The target was the PH domain of human Citron Rho-interacting kinase: SLHLEGWMKVPRNNKRGQQGWDRKYIVLEGSKVLIYDNEAREAGQRPVEEFELCLPDGDVSIHGAVGASELANTAKADVPYILKMESHPHTTCWPGRTLYLLAPSFPDKQRWVTALESVVA

The starting binder was a 120-residue nanobody: EVQLVESGGGLVQPGGSLTLSCAASGFTVSDYIMAWYRQAPGKKRELVAGIFDEASTLYDDSVKGRFTISRDNAKNSVYLQMNSLRAEDTAVYYCARLKEPDDDNGKTVWGQGTLVTVSS

Here is the predicted structure of the unmutated complex.
Amino acid sequence: SLHLEGWMKVPRNNKRGQQGWDRKYIVLEGSKVLIYDNEAREAGQRPVEEFELCLPDGDVSIHGAVGASELANTAKADVPYILKMESHPHTTCWPGRTLYLLAPSFPDKQRWVTALESVVA
Amino acid sequence: EVQLVESGGGLVQPGGSLTLSCAASGFTVSDYIMAWYRQAPGKKRELVAGIFDEASTLYDDSVKGRFTISRDNAKNSVYLQMNSLRAEDTAVYYCARLKEPDDDNGKTVWGQGTLVTVSS
Repeated sequence: SLHLEGWMKVPRNNKRGQQGWDRKYIVLEGSKVLIYDNEAREAGQRPVEEFELCLPDGDVSIHGAVGASELANTAKADVPYILKMESHPHTTCWPGRTLYLLAPSFPDKQRWVTALESVVA
Repeated sequence: EVQLVESGGGLVQPGGSLTLSCAASGFTVSDYIMAWYRQAPGKKRELVAGIFDEASTLYDDSVKGRFTISRDNAKNSVYLQMNSLRAEDTAVYYCARLKEPDDDNGKTVWGQGTLVTVSS
């Protein structure tokens, strides 16, 4: 199956909205995205979040470009490295959610976009 | 109009090589993520390789080290070099243009497929 993994940042959110970015270890395994607090994945370790991208009635969009105004507390210099996964309402993978991922480099962002788009096609 | 035409499939012995070609028309291949998928009888279509540019390529684990996706922008074409072929690589191979990242209503465009048979 398809496999890709690496460190990316995800939005840190609280009651007041997005307050910055947290570094997470992201794993794409087949059609599943797994998010971990650290790279070490001993037996029995569980991701802090996981998503299935390819459910029979699912509708997930991958965006390789985002507008600077979509996110609060985000440096303009980071915007070219951000990708977005968007689950349309009532998909079963993660209902009504948008997930932003900030890649460490432009080539990494493009590799992740290619992988994710290829899975949801 | 938008078209993808695959060619290069055929019968090959295990351990042999083939090069698949995908000629695109109606759009510029460098503007899109292009991919090869395959479908064996009785199985779902699965991703084999994808490319956006030379730094943004990826491969299914079953083909890493054996297959190489590339493109030729001057010929508006995408290729799949297949080496060290195995019986389990037998399938119809499809070239695909993935939807634009920002177009929620976009759809993948598929070619007609080219049959690759790997057998003694």

The site centred on a helical stretch of the target, from F106 to S118, flanked by the strand residue H63, the loop just after it, and the two ends of the chain. In the starting model, all three CDRs of the nanobody met the helix, while its framework reached target S1, L2 and S118. Numbering is sequential along each chain and follows no antibody scheme. All structures and binding effects here were computed, not measured, and may be mistaken.

## Candidate 1: K99Y

Binder K99, in CDR3, formed a salt bridge with target E117. Introduced into the starting design, K99Y was predicted to impair binding severely. The variant could not be placed reliably, but tyrosine has no positive charge to offer E117, so losing the ion pair was a likely cause. The starting sequence remained the working design.

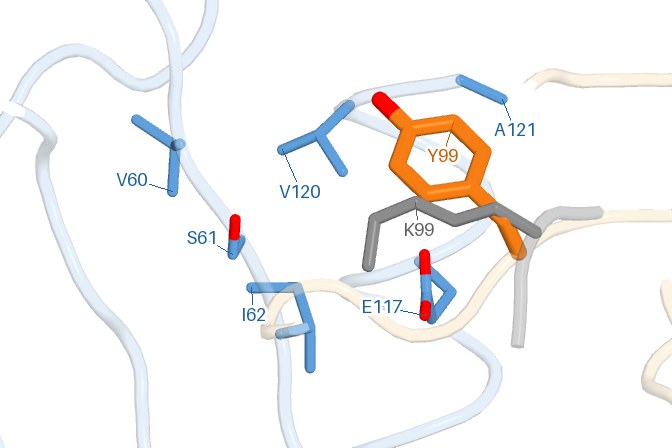
K99Y laid onto the earlier pose near target I62, E117 and V120, with the old side chain gray, the new one orange and target residues blue. Here and below, any dashes link polar atoms that lie close in one sampled model; the text counts only contacts that most of the models share.

## Candidate 2: A55Q

In CDR2, A55 hydrogen-bonded to target R111 through its backbone. For the A55Q variant, the modelled interface bound worse, and the swap was dropped. No dependable pose emerged. A backbone bond gains nothing directly from a longer side chain, and glutamine may simply have been harder to accommodate.

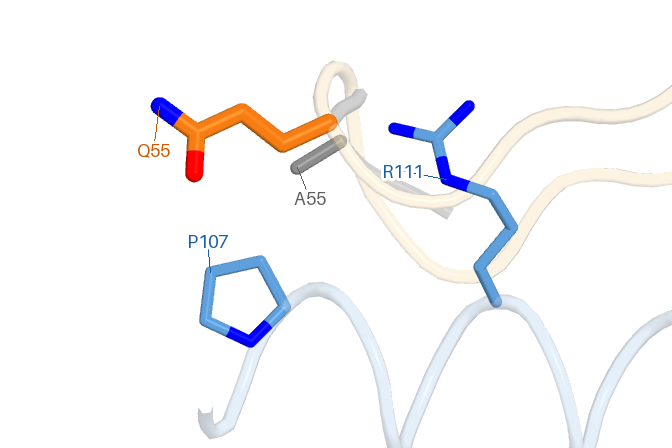
The binder's A55Q swap beside target P107 and R111.

## Candidate 3: F52W

F52W enlarged a CDR2 ring that rested against target Q110. Compared with the working design, this binder showed a loss of predicted affinity, so phenylalanine stayed. The new contacts were uncertain, though the indole may have been too large for the space beside the helix.

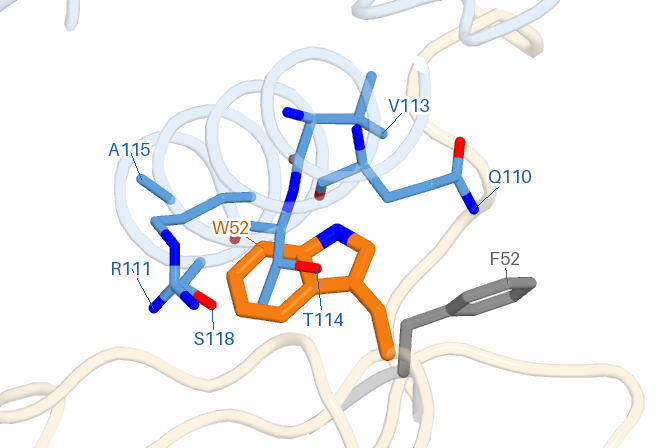
F52W superposed on the earlier pose, with target Q110, R111 and T114.

## Candidate 4: S56H

S56, also in CDR2, lay against target Q110, and this candidate put histidine there. The computed verdict on S56H was strongly destabilizing for binding, and it was set aside. Without a trustworthy model of the complex, crowding by the larger ring was only a plausible explanation.

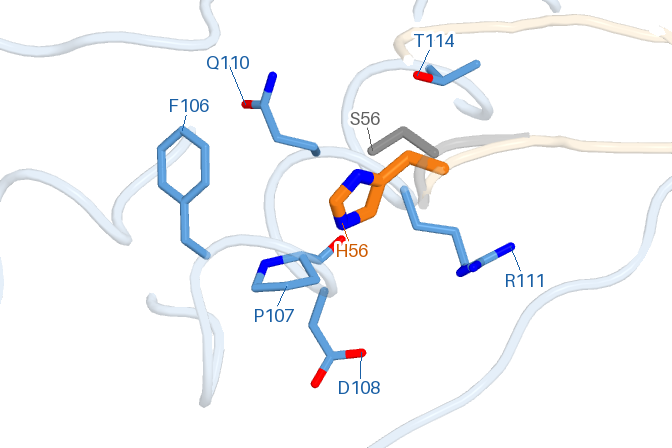
S56H laid onto the earlier pose near target P107, Q110 and R111.

## Candidate 5: L98W

L98 of CDR3 touched target E117, S118 and A121 at the end of the helix. The L98W variant's predicted affinity decreased sharply, and leucine was retained. No clear binding mode was found. A rigid, bulky tryptophan might have held the binder off the helix, right beside its K99 salt bridge.

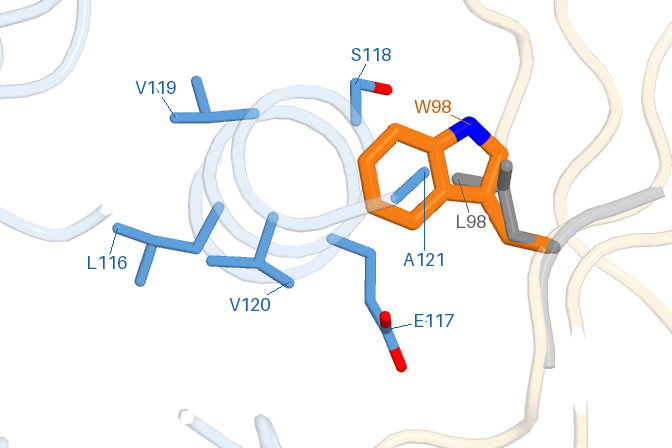
L98W superposed on the earlier pose, with target E117, S118 and A121.

## Candidate 6: T57R

The backbone of T57, in CDR2, made a hydrogen bond to target R111. In the calculations, T57R was predicted to weaken binding, and it went no further. Its geometry remained unresolved, but bringing a positive charge close to the target's arginine could well have been unfavorable.

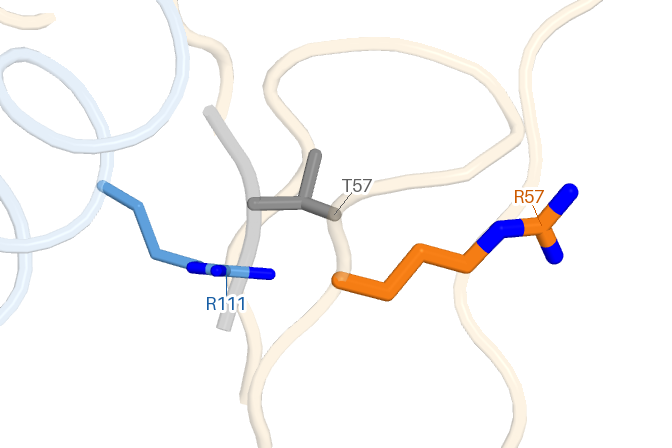
The binder's T57R swap and target R111.

## Candidate 7: I51N

I51 of CDR2 only grazed target T114. Swapped into the working design, I51N impaired modelled binding and was not kept. There was no reliable pose, and so slight an original contact hardly explained the loss. This position usually faces a nanobody's core, so a polar asparagine may have loosened the support beneath CDR2.

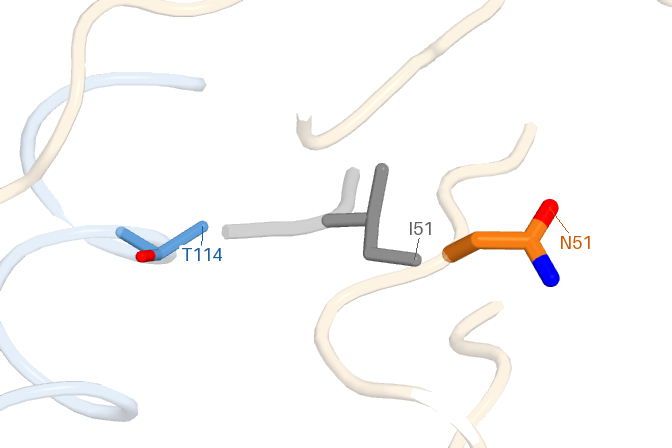
The binder's I51N swap and target T114.

## Candidate 8: D53P

D53 sat in CDR2 without any persistent contact with the target. For the D53P variant, the interface was predicted to bind far better, and this became the working design.

Proline made no lasting contact either, but the binder shifted on the target. Its F52 gained contact with target R111 and T114, and its E54 settled against target P107, while its I33 left target V113, T114 and E117. The benefit therefore looked indirect. Proline restricts the backbone and may have held CDR2 in a shape that presented its neighbors better, although removing the aspartate's charge could also have contributed.

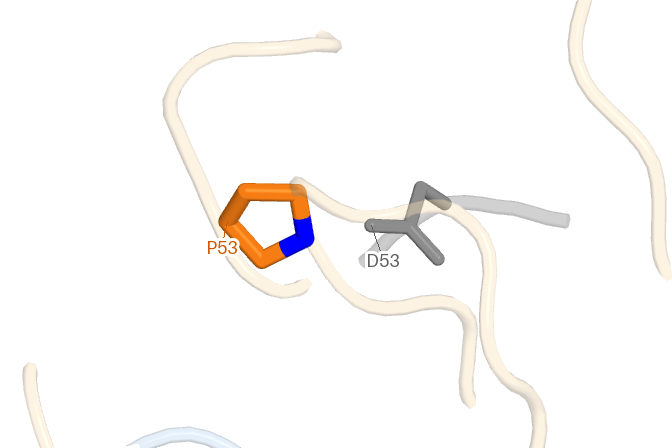
D53P, with the old binder laid onto the new pose and no target residue close enough to be drawn.

## Candidate 9: K99M

With P53 in place, binder K99 still paired with target E117. Relative to the working design, the binder carrying K99M showed a large loss of computed affinity, and lysine stayed. No convincing pose was obtained. Methionine keeps much of lysine's length and flexibility, so this result, together with K99Y, pointed to the positive charge as the important feature.

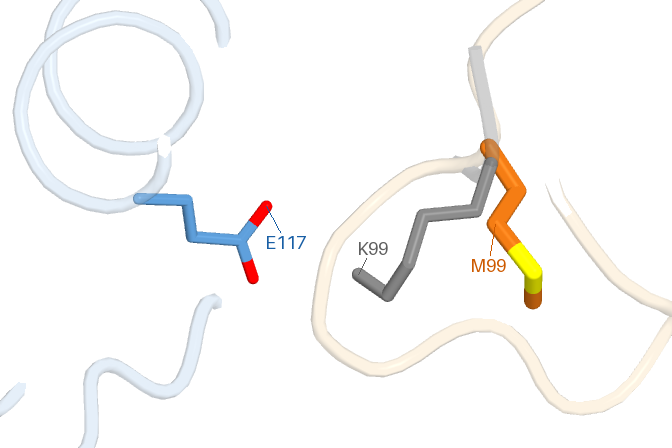
K99M laid onto the earlier pose beside target E117.

## Candidate 10: D102Y

D102, in CDR3, lightly brushed target G64, A65, F106, K109 and Q110. The change was D102Y, and the predicted verdict was destabilizing for binding, so it was left behind. Tyrosine did press more closely against target G64, F106 and K109, but binder D104 lost its hydrogen bond to target H63. The added packing may not have repaid the disturbance to the loop.

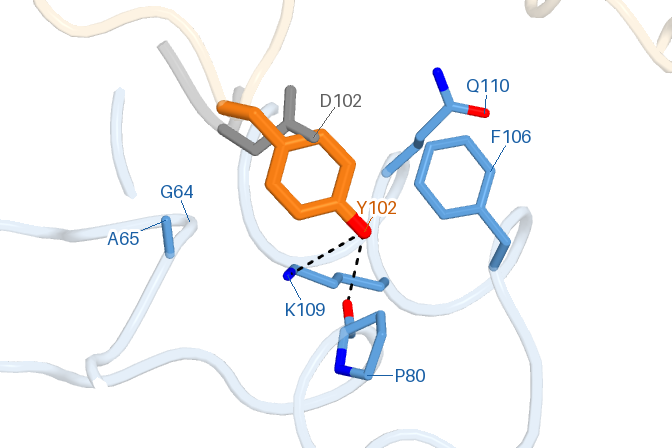
The binder's D102Y swap among target G64, A65, F106, K109 and Q110.

## Candidate 11: E54D

E54D shortened the acidic CDR2 side chain that leaned on target P107. The variant's predicted affinity was essentially maintained, and the working design kept glutamate.

Aspartate still touched P107 and formed a salt bridge with target R111. Binder I33 and P53 met target Q110, and binder S56 met R111. However, the hydrogen bonds from the binder's T57 backbone to R111 and from its D104 to target H63 disappeared. The gains and losses probably about cancelled.

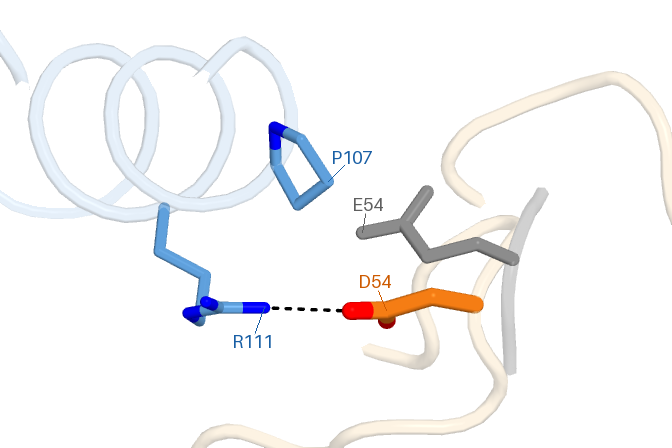
The binder's E54D swap with target P107 and R111.

## Candidate 12: P101V

In the working design, P101 of CDR3 shared a backbone-to-backbone hydrogen bond with target G64 and lay against target Q110 and V113. P101V was predicted to strengthen binding, and it was carried forward alongside D53P.

Valine preserved those interactions and also reached target F106 and K109. Elsewhere, binder I33 picked up target Q110, and binder D104 exchanged its hydrogen bond to target H63 for contact with A65. The compact, branched side chain likely fitted the space between helix and loop more fully, perhaps helped by a freer backbone.

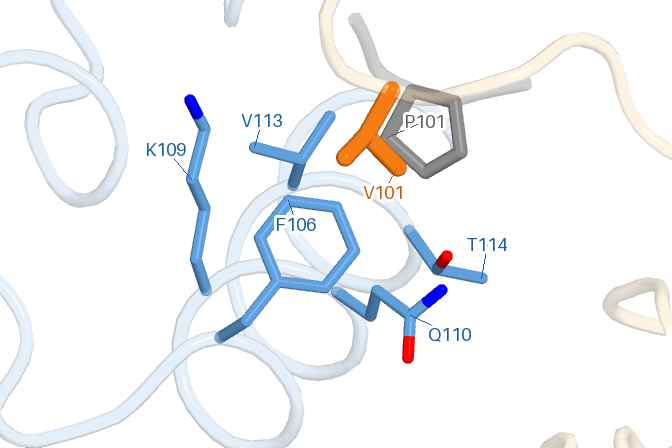
The binder's P101V swap among target F106, K109, Q110 and V113.

## Candidate 13: I33L

I33, in CDR1, now rested on target Q110. Placed in the working design, I33L was expected to impair binding, so isoleucine remained. Leucine touched target T114 instead. The binder also lost the K99 salt bridge to target E117, along with the contacts of V101 with target K109 and D104 with target A65. Merely moving a side-chain branch seemed enough to unsettle CDR3.

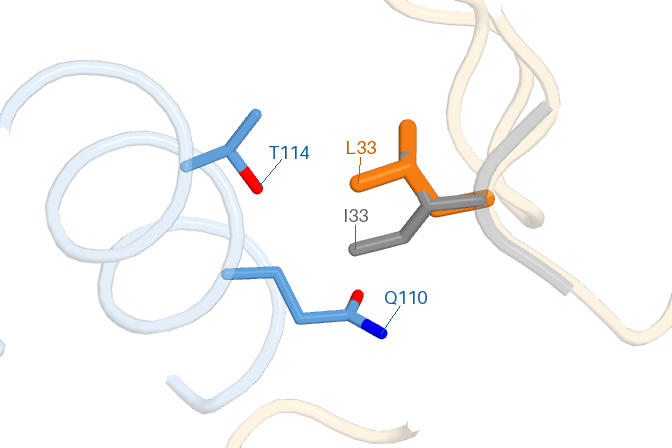
The binder's I33L swap with target Q110 and T114.

## Candidate 14: V101E

Binder V101 nestled among target F106, K109, Q110 and V113, with its backbone bonded to G64. For the V101E variant, the computed interface bound far worse, and the swap was discarded. Its placement was too uncertain to read contacts from. Although target K109 offered a possible partner, burying a carboxylate beside F106 and V113 probably cost more than an ion pair could return.

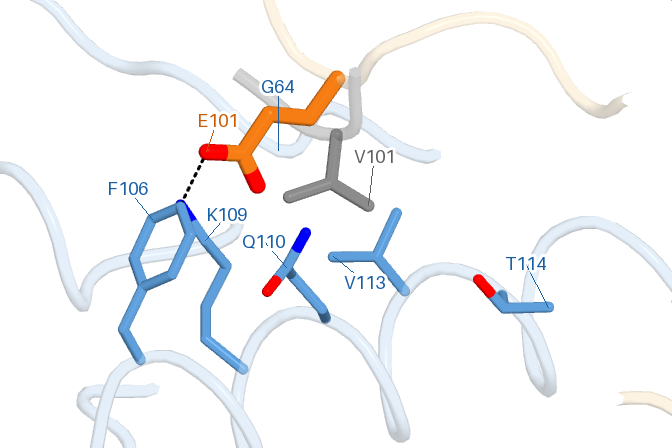
The binder's V101E swap near target G64, F106, K109, Q110 and V113.

## Candidate 15: Y59F

Y59, at the end of CDR2, made only glancing contact with target L2. Against the working design, the binder carrying Y59F showed little change in predicted affinity, and tyrosine was left in place. Phenylalanine skimmed L2 in the same way, suggesting that the hydroxyl contributed little to binding.

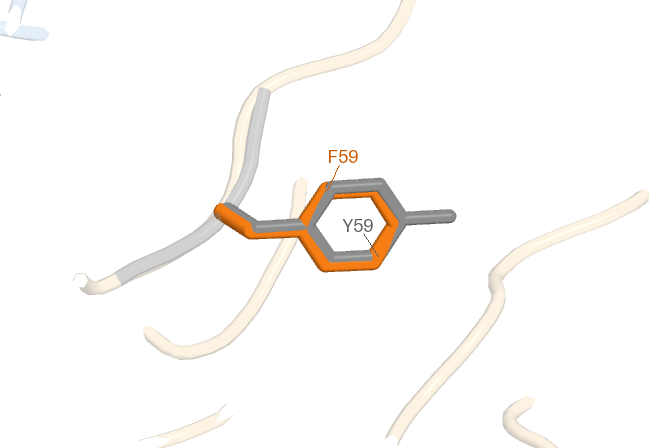
The binder's Y59F swap, with no target residue near enough to be drawn.

## Candidate 16: V101Y

V101Y put an aromatic ring where the binder's valine met target G64, F106, K109, Q110 and V113. The modelled verdict was strongly destabilizing for binding, and valine stayed. Tyrosine lay against target V113 and E117, giving up the G64 backbone bond and the contacts with F106, K109 and Q110. Binder D104 also left target A65. The ring was apparently too large for the niche that valine had occupied.

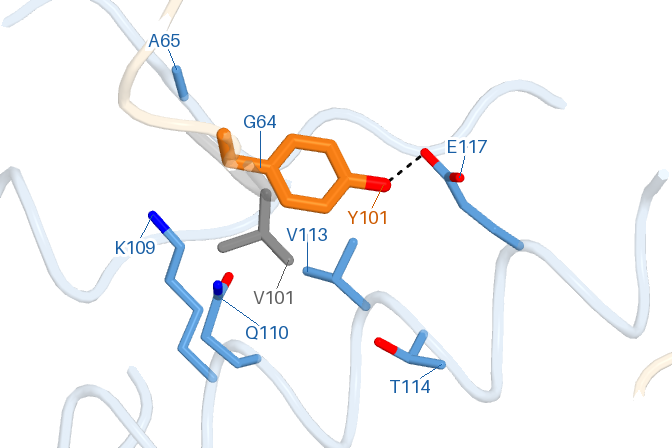
The binder's V101Y swap with target G64, A65, V113 and E117.

## Candidate 17: I33Y

I33Y replaced the CDR1 isoleucine that touched target Q110. The variant's predicted affinity fell steeply, leaving the working design unchanged.

Tyrosine reached target P107 as well as Q110, and the backbones of binder K99 and V101 gained hydrogen bonds to Q110. In exchange, binder F52 lost target T114, K99 lost its salt bridge to target E117, and V101 lost its backbone bond to target G64. Both replacements of I33 thus broke the same salt bridge, suggesting that isoleucine helped keep CDR3 in register.

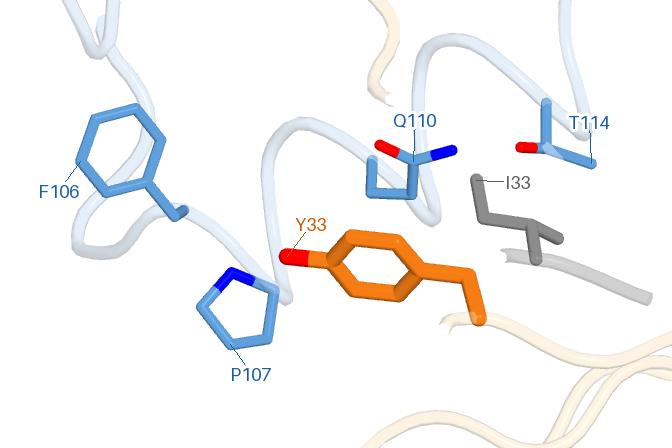
The binder's I33Y swap near target F106, P107, Q110 and T114.

## The resulting design and the target's preferences

The best design carried D53P and P101V and was predicted to bind far better than the start: EVQLVESGGGLVQPGGSLTLSCAASGFTVSDYIMAWYRQAPGKKRELVAGIFPEASTLYDDSVKGRFTISRDNAKNSVYLQMNSLRAEDTAVYYCARLKEVDDDNGKTVWGQGTLVTVSS

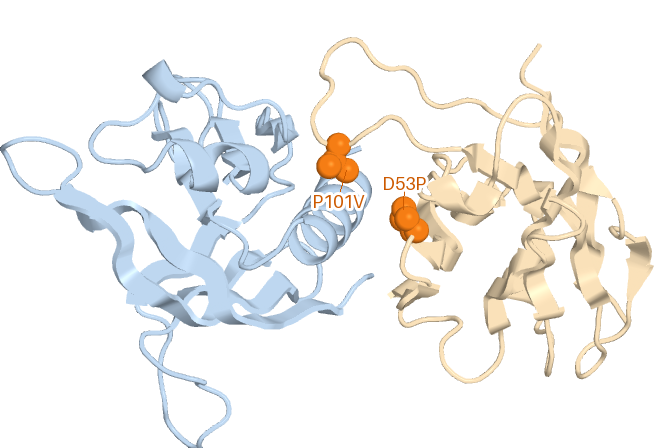
The whole final complex, with the target pale blue, the binder pale orange and the side chains changed by D53P and P101V as orange spheres.

This interface was modelled with confidence. In CDR2, F52 covered target Q110, R111 and T114, E54 touched target P107 and formed a salt bridge with R111, and S56 hydrogen-bonded to that same arginine. In CDR3, K99 paired with target E117, V101 linked target G64 to the helix, and D102 and D104 met target F106 and A65, respectively. Binder L47, L58, D60 and D61 extended the interface over target S1, L2, A115 and S118, though none of them was varied.

For a binder to this site, the predictions favored a positive charge at position 99, a compact hydrophobic side chain such as valine at 101, and phenylalanine over tryptophan at 52. They also favored proline at 53 and isoleucine at 33 and 51, probably for their influence on loop shape. Either acidic residue served at 54, as did tyrosine or phenylalanine at 59.

The predictions argued against removing the charge at binder position 99, putting glutamate or tyrosine at 101, placing arginine at 57 near target R111, or adding bulk at 33, 55, 56, 98 or 102. Above all, they favored a close fit along the helix that preserved the salt bridge to target E117 and the backbone bond to target G64.